The binder covered a mixed surface on the DUF1707 domain-containing protein from Kutzneria. One part of that surface was helical, with aromatic and aliphatic side chains set among polar ones. The other was a largely hydrophobic patch of strands and loops that also carried lysines.

The target sequence was: MVRLSNEDRERCVELLNRAVADGRLTWTEHAERVETVYAARMAEELAPVLSDLGQSGVPALPDQGEHEVAALFSKIVRVPDLSRRITVRAVFGAVVLNLAAARPGERIEVEASSFCGKVVLLVPPGAQVIDEGAAVLGKRALMNGGGSSDGPLIRVTGTTKLGNLKVYG

The starting minibinder, 76 residues long, was: SELQELKEILKDMLKEMFRFSQEQADDIAEVFDENPDLSKVEVLEKVKERIIERHPKFKYYARFFFKHFINFIRNN

The predicted pose of the binder on its target:
Amino acid sequence: MVRLSNEDRERCVELLNRAVADGRLTWTEHAERVETVYAARMAEELAPVLSDLGQSGVPALPDQGEHEVAALFSKIVRVPDLSRRITVRAVFGAVVLNLAAARPGERIEVEASSFCGKVVLLVPPGAQVIDEGAAVLGKRALMNGGGSSDGPLIRVTGTTKLGNLKVYG
Amino acid sequence: SELQELKEILKDMLKEMFRFSQEQADDIAEVFDENPDLSKVEVLEKVKERIIERHPKFKYYARFFFKHFINFIRNN
């Protein structure tokens, strides 16, 4: 019989946060498991919470239309698949999305949403960035250099709440 | 006002992350109307405590959620 420390609980929650970020848990499952972790007193009570999360790898699903990138209670940096529409979520966290591989003539769609989060888009020189998204108590700033007429077109949508979206290039 | 915008954002997050009904979210968000002169952090502390009072099954999740929310507000 082993009593849990607060540090043990926090390590467990970090695993749960990653599992939400990589799609192994829904928000509802995350909330339930976080509640269980903080209510637990003995180490044995955590085994069920983590038992189905032993591998960080996500089973590959055929995905024809969307590439999802999420940072929940964390900071991540990703080079996404530019051939698909990209969905970014930052919730109490940060995502840096590297779009530098976009080539002239390409059209890239990014839906960027945040709640108390930060999203950074790194675009190649000459990219034309069009921000059609919204902010509520937040900022969305295009800080990239000037677009060229034949540069890649990057269309950004989504909603920034209590955070920032920034575009650099 | 910033507090009214925060109120609407909070109601949306309560429905999404706590799975509250609109009525439950509205009930919790009355804290904003009851405390129009408080700072964003002070109001969010009271919101956390109302959630714990009225929905004690979320005691630990509310503490977890608002710890992160308030830290974000203080640092941004």

Every structure and every verdict on binding here came from computation, with no experimental measurement behind it.

The binder presented its first and fourth helices to the target. Helix 1 lay against the target's Phe115, Leu137 and Lys161, while helix 4 stretched from the target's Val34 and Tyr38 across Phe73 and Phe92 to Leu162. Each mutant was made from the best design so far, called the template, and compared with it.

The first swap, aspartate 12 to leucine, reduced predicted target engagement. In helix 1, Asp12 had formed a salt bridge with the target's Lys161. Leucine has a similar branched shape but no charge to offer a lysine. The mutant could not be placed on the target with confidence, so the missing charge pair was only a plausible explanation. The starting design remained the template.

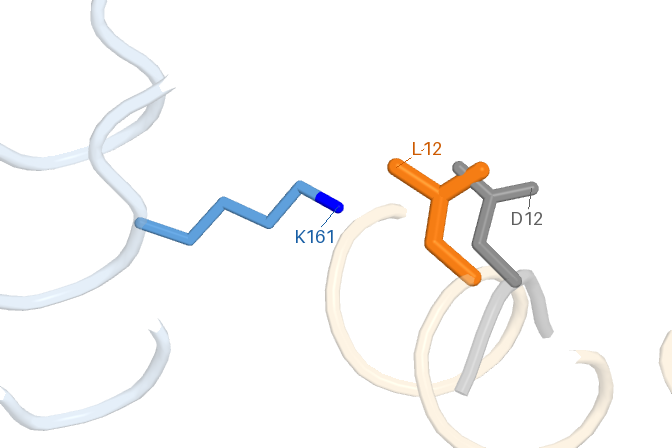
Aspartate 12 to leucine beside the target's Lys161, with the old side chain in gray, the new one in orange and the target residue in blue. Dashes in these pictures mark polar contacts in a single prediction; the discussion ignores those that don't recur across predictions.

The mutant combining phenylalanine 69 to lysine with phenylalanine 72 to methionine was severely impaired in predicted binding. Both helix 4 rings had rested on the target's Cys116 and Leu162, with Phe69 also reaching Phe92 and Phe115, and Phe72 reaching Gly163. No reliable bound arrangement emerged. Removing two rings and bringing a charge to a hydrophobic patch was probably costly, although neither swap could be blamed alone. Both were discarded.

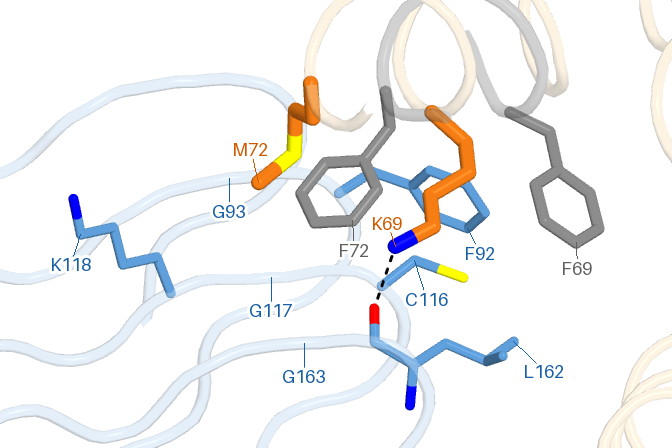
Phenylalanine 69 to lysine and phenylalanine 72 to methionine, among target residues including Phe92, Cys116, Leu162 and Gly163.

Changing glutamate 5 to valine and arginine 19 to aspartate yielded a binder expected to grip about as firmly as the template. Val5, in helix 1, touched the target's Leu137 as glutamate had. In a binder loop, Asp19 lay against the target's Thr28 without arginine's hydrogen bond. Elsewhere, the binder's Met13 gained the target's Phe92, while its Phe65 and Phe69 lost the target's Phe115. Neither swap was kept.

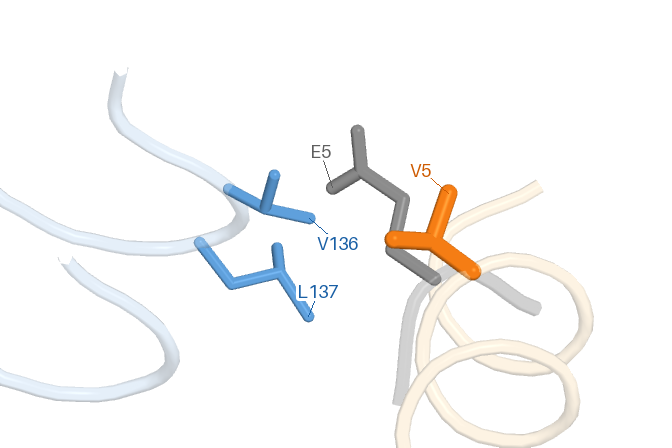
Glutamate 5 to valine, next to the target's Val136 and Leu137.

With methionine 13 to phenylalanine, the computed interface was about equal to the template's. Either side chain reached from helix 1 to the target's Phe115, so the ring found no new partner. The binder's Tyr60 also lost packing against the target's Glu35 and Ala39, and its Tyr61 lost a backbone hydrogen bond to Glu35. The extra bulk brought no net benefit, and the template stood.

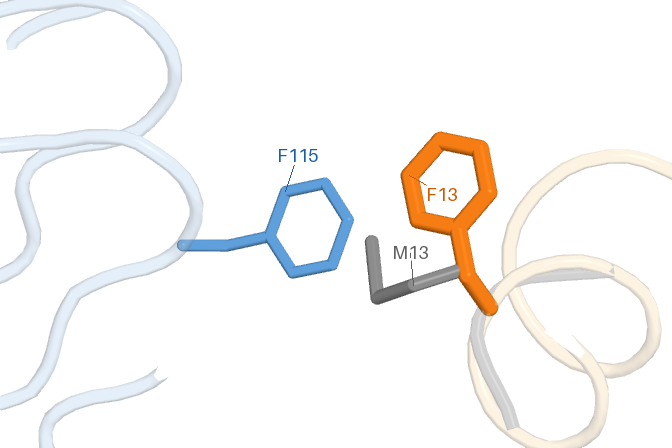
Methionine 13 to phenylalanine near the target's Phe115, with the old binder superimposed on the new pose.

As for methionine 13 to alanine together with phenylalanine 64 to tyrosine, the binder ended up with better predicted binding. Ala13 still touched the target's Phe115 despite its small size. In helix 4, Tyr64 kept the old ring's contacts with the target's Val13, Val34 and Phe73, exchanged His30 for Tyr38, and added a hydrogen bond to Asn17. Tyrosine can suit a hydrophobic site with a polar partner nearby, but this mutant alone could not divide the credit between the swaps. Both entered the new template.

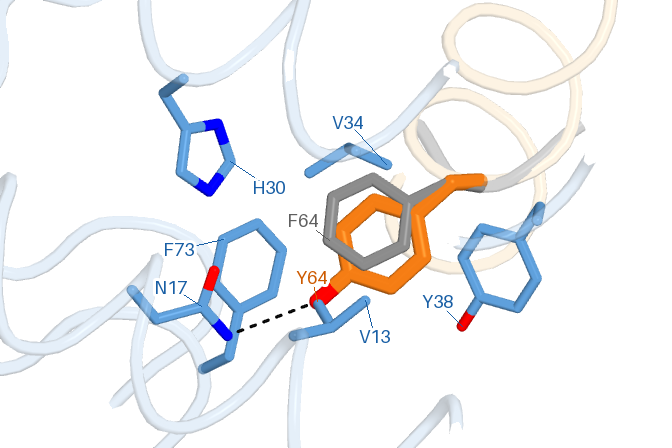
Phenylalanine 64 to tyrosine among the target's Val13, Asn17, His30, Val34, Tyr38 and Phe73.

The effect of methionine 17 to valine was to reduce modelled engagement. From helix 1, Met17 had spanned the target's Trp27 and Phe115 in this template, whereas Val17 met only Trp27. Valine was probably too short to bridge the two rings, and its branching close to the backbone is also less favorable in a helix. The swap was dropped.

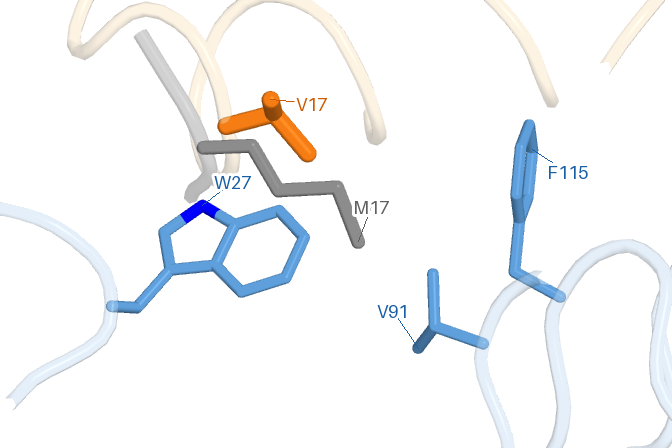
Methionine 17 to valine, shown with the target's Trp27, Val91 and Phe115.

In predicted binding, the mutant carrying phenylalanine 65 to tyrosine and phenylalanine 72 to glycine was greatly impaired. On helix 4, Tyr65 held the target's Phe92 but lost Phe115. Gly72 only grazed the target's Cys116, where the ring had also covered Leu162 and Gly163. The binder's Ile9 and Tyr60 lost the target's Leu137 and Glu35, respectively, although its Asn76 gained a hydrogen bond to the Leu162 backbone. Glycine removes packing surface and tends to loosen helices, but the added hydroxyl might also have contributed. Neither swap was retained.

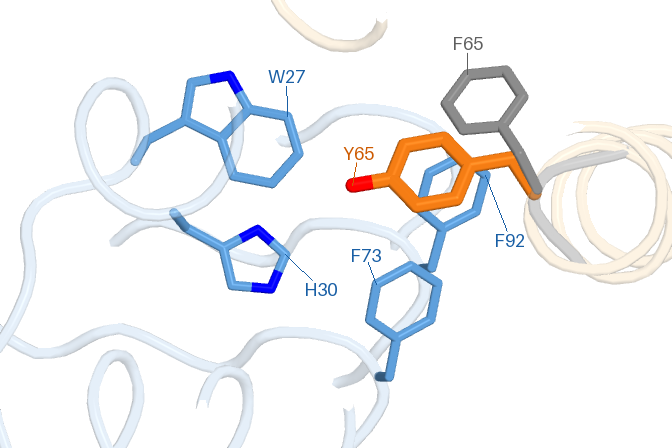
Phenylalanine 65 to tyrosine near the target's Trp27, His30, Phe73 and Phe92, with the old binder overlaid on the new pose.

Swapping methionine 17 to phenylalanine produced a binder predicted to hold the target more firmly. Phe17 preserved the contacts with the target's Trp27 and Phe115 and added Val91. A broad, rigid ring apparently filled this hydrophobic site better than flexible methionine or short valine. The gain came despite the loss of a backbone hydrogen bond from the binder's Lys59 to the target's Glu35, and this mutant became the template.

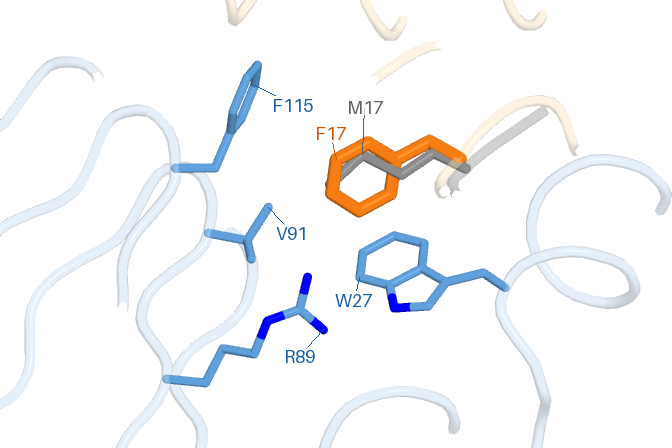
Methionine 17 to phenylalanine among the target's Trp27, Arg89, Val91 and Phe115.

For phenylalanine 72 to isoleucine, the computed interface was worse than the template's. The ring had lain across the target's Cys116, Gly117, Leu162 and Gly163, but Ile72 reached only Cys116. Glycines leave the backbone exposed, and a flat ring probably covered that surface better than a shorter, branched side chain could. Hydrophobic character alone seemed insufficient, and Phe72 stayed.

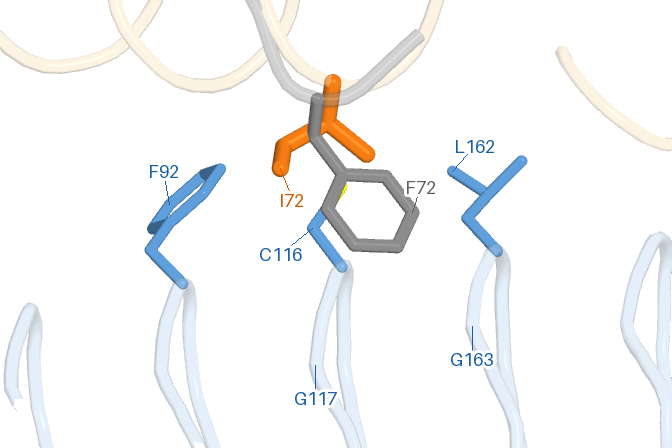
Phenylalanine 72 to isoleucine, with the target's Phe92, Cys116, Gly117, Leu162 and Gly163.

After the swap of lysine 67 to histidine, the binder was expected to bind about as well as before. Although the position belonged to helix 4, neither residue made a lasting contact with the target, which probably explained the indifference. The template was left as it was.

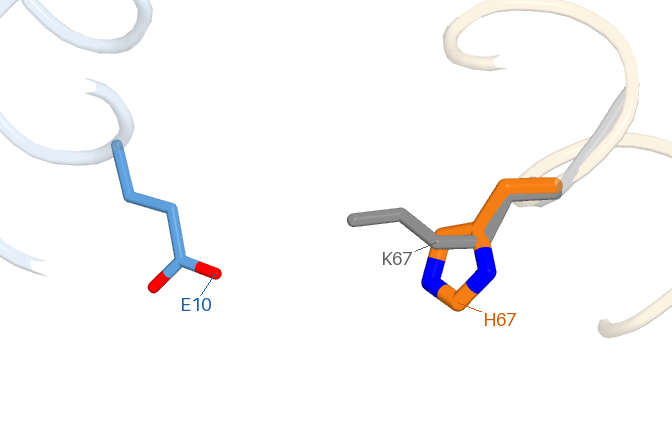
Lysine 67 to histidine, shown with the target's Glu10.

Changing tyrosine 61 to phenylalanine lowered predicted engagement. In helix 4, Tyr61 had touched the target's Ala31 and Val34 and made a backbone hydrogen bond to Glu35. Phe61 lay against Val34 and Tyr38 without that bond. The binder's Leu6, Arg19 and Tyr64 also lost the target's Leu162, Thr28 and Val34, respectively. Such scattered losses suggested that removing one hydroxyl had altered how the binder sat. Tyr61 was kept.

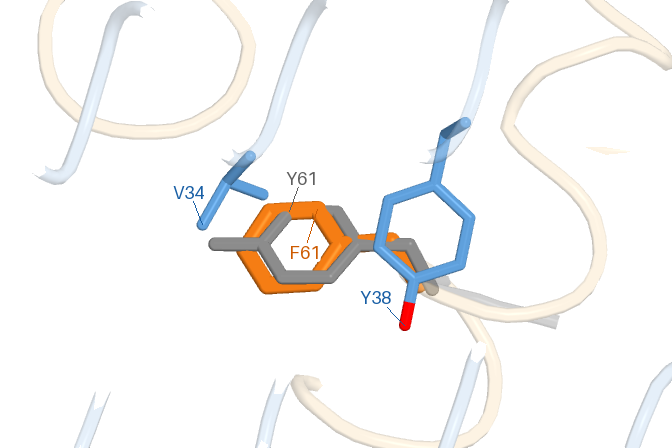
Tyrosine 61 to phenylalanine beside the target's Val34 and Tyr38, with the old binder superimposed on the new pose.

Binding was predicted to be impaired by the reversion of alanine 13 to methionine. Both residues touched the target's Phe115, and the only loss was between the binder's Arg19 and the target's Thr28, so the contacts explained little. The swap did isolate position 13, however, showing that alanine was preferred in its own right in this template. Ala13 remained.

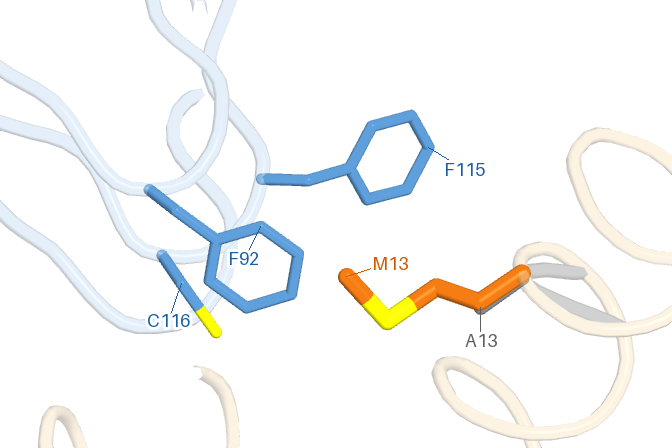
Alanine 13 to methionine near the target's Phe92, Phe115 and Cys116.

The swap of tyrosine 61 to glutamine gave a binder with about the same modelled grip as the template. Gln61 leaned on the target's Tyr38 in place of Ala31, Val34 and Glu35, and the binder's Leu6, Arg19 and Tyr60 gave up contacts too. In exchange, its Glu16 packed against and hydrogen-bonded to the target's Trp27, and its Arg19 formed a salt bridge with Glu35. These gains may have supplied the compensation that the phenylalanine mutant lacked. The template did not change.

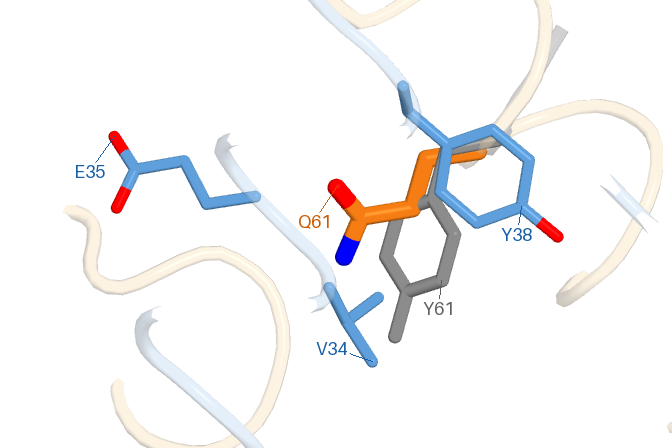
Tyrosine 61 to glutamine near the target's Val34, Glu35 and Tyr38, with the old binder overlaid on the new pose.

With arginine 19 to glycine, the predicted interface was better than the template's. Arg19 had rested against the target's Thr28, which Gly19 scarcely brushed, while the binder's Lys59 regained its backbone hydrogen bond to the target's Glu35. Glycine may have let the loop relax into a better fit. Loss of positive charge was a less convincing reason, since aspartate had brought no gain in the earlier double mutant. Gly19 was carried forward.

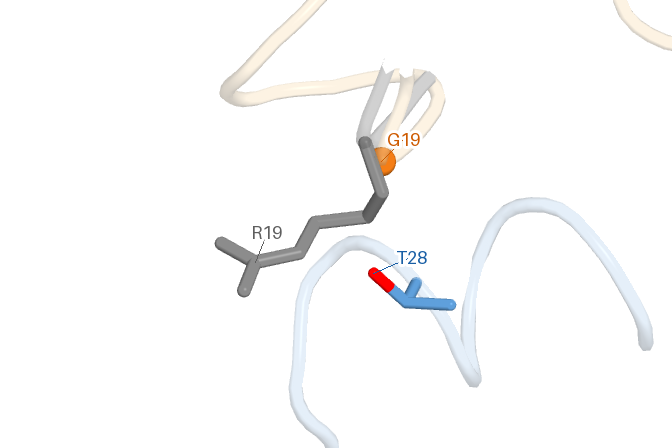
Arginine 19 to glycine, next to the target's Thr28.

As for phenylalanine 65 to valine, predicted binding ended up weaker. Val65 retained the target's Phe92 but fell short of Phe115. The binder's Glu5 lost the target's Val136, and its Ile9 and Asp12 both lost Lys161, breaking the salt bridge. New contacts from the binder's Phe17 and Phe72 to the target's Phe92 and Lys118, respectively, did not make up the difference. Phenylalanine seemed better shaped to span the two target rings, and it stayed.

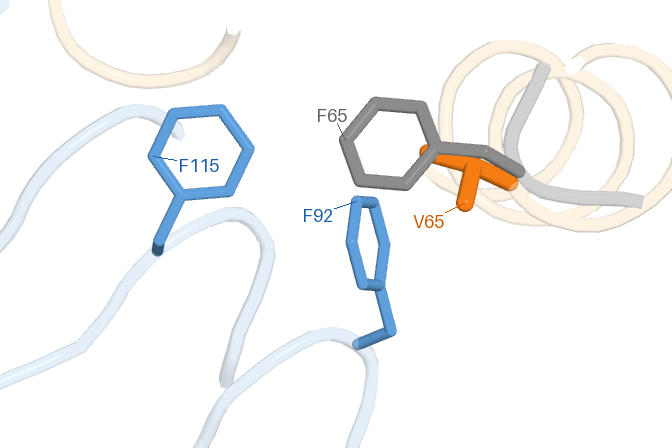
Phenylalanine 65 to valine, with the target's Phe92 and Phe115.

The effect of tyrosine 64 to asparagine was a drop in computed engagement. Tyr64 had nestled among the target's Val13, Val34, Tyr38 and Phe73 while hydrogen-bonding to Asn17, whereas Asn64 made only glancing contact with Tyr38. A new salt bridge from the binder's Glu16 to the target's Arg89 did not compensate. A polar group apparently achieved little without a ring to fill the site and carry it within reach. The swap was rejected.

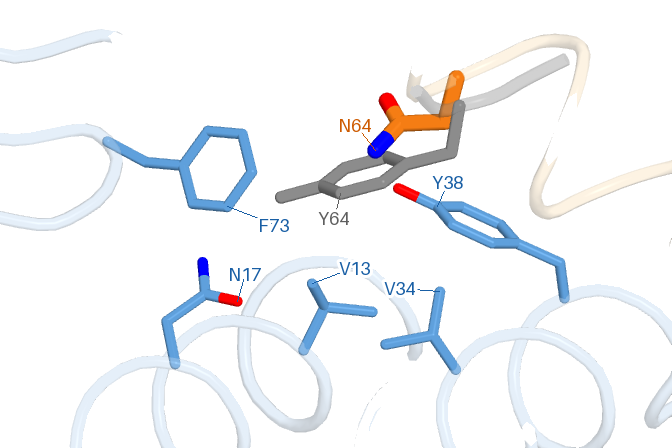
Tyrosine 64 to asparagine among the target's Val13, Asn17, Val34, Tyr38 and Phe73.

The best design of the series thus combined methionine 13 to alanine, methionine 17 to phenylalanine, arginine 19 to glycine and phenylalanine 64 to tyrosine. Its interface was modelled with confidence, and its predicted binding was far better than that of the start.

Its sequence was: SELQELKEILKDALKEFFGFSQEQADDIAEVFDENPDLSKVEVLEKVKERIIERHPKFKYYARYFFKHFINFIRNN

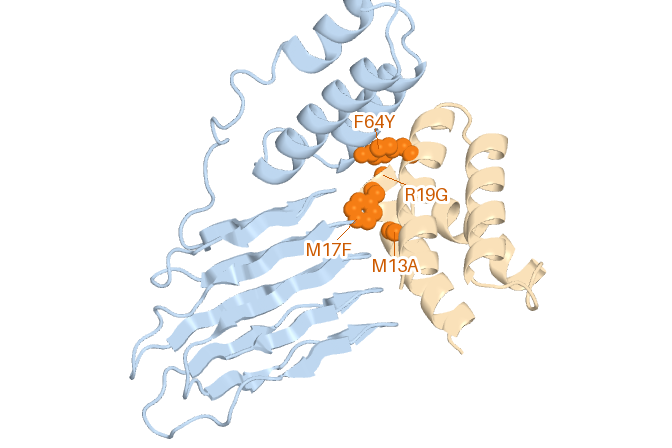
The whole final complex, with the target in pale blue, the binder in pale orange and the side chains that differ from the start as orange spheres.

Overall, the predictions favored an aromatic face on binder helix 4. Tyr64 supplied a ring for the site around the target's Val34 and a hydroxyl for Asn17, while Phe65, Phe69 and Phe72 covered the target's patch of Phe92, Phe115, Cys116 and Leu162. The binder's Tyr60 and Tyr61 held the region around the target's Glu35, and position 61 tolerated glutamine better than phenylalanine. On helix 1, the predictions favored an acidic residue at 12 for the target's Lys161, a small one at 13 and an aromatic one at 17, followed by glycine at loop position 19. The binder's Ile9 and His68 also packed against the target but were never varied. The changes to avoid, by these predictions, were trading the charge at binder position 12 for a hydrophobe, shortening the side chains at 17, 64, 65 or 72, and probably placing a charge at 69.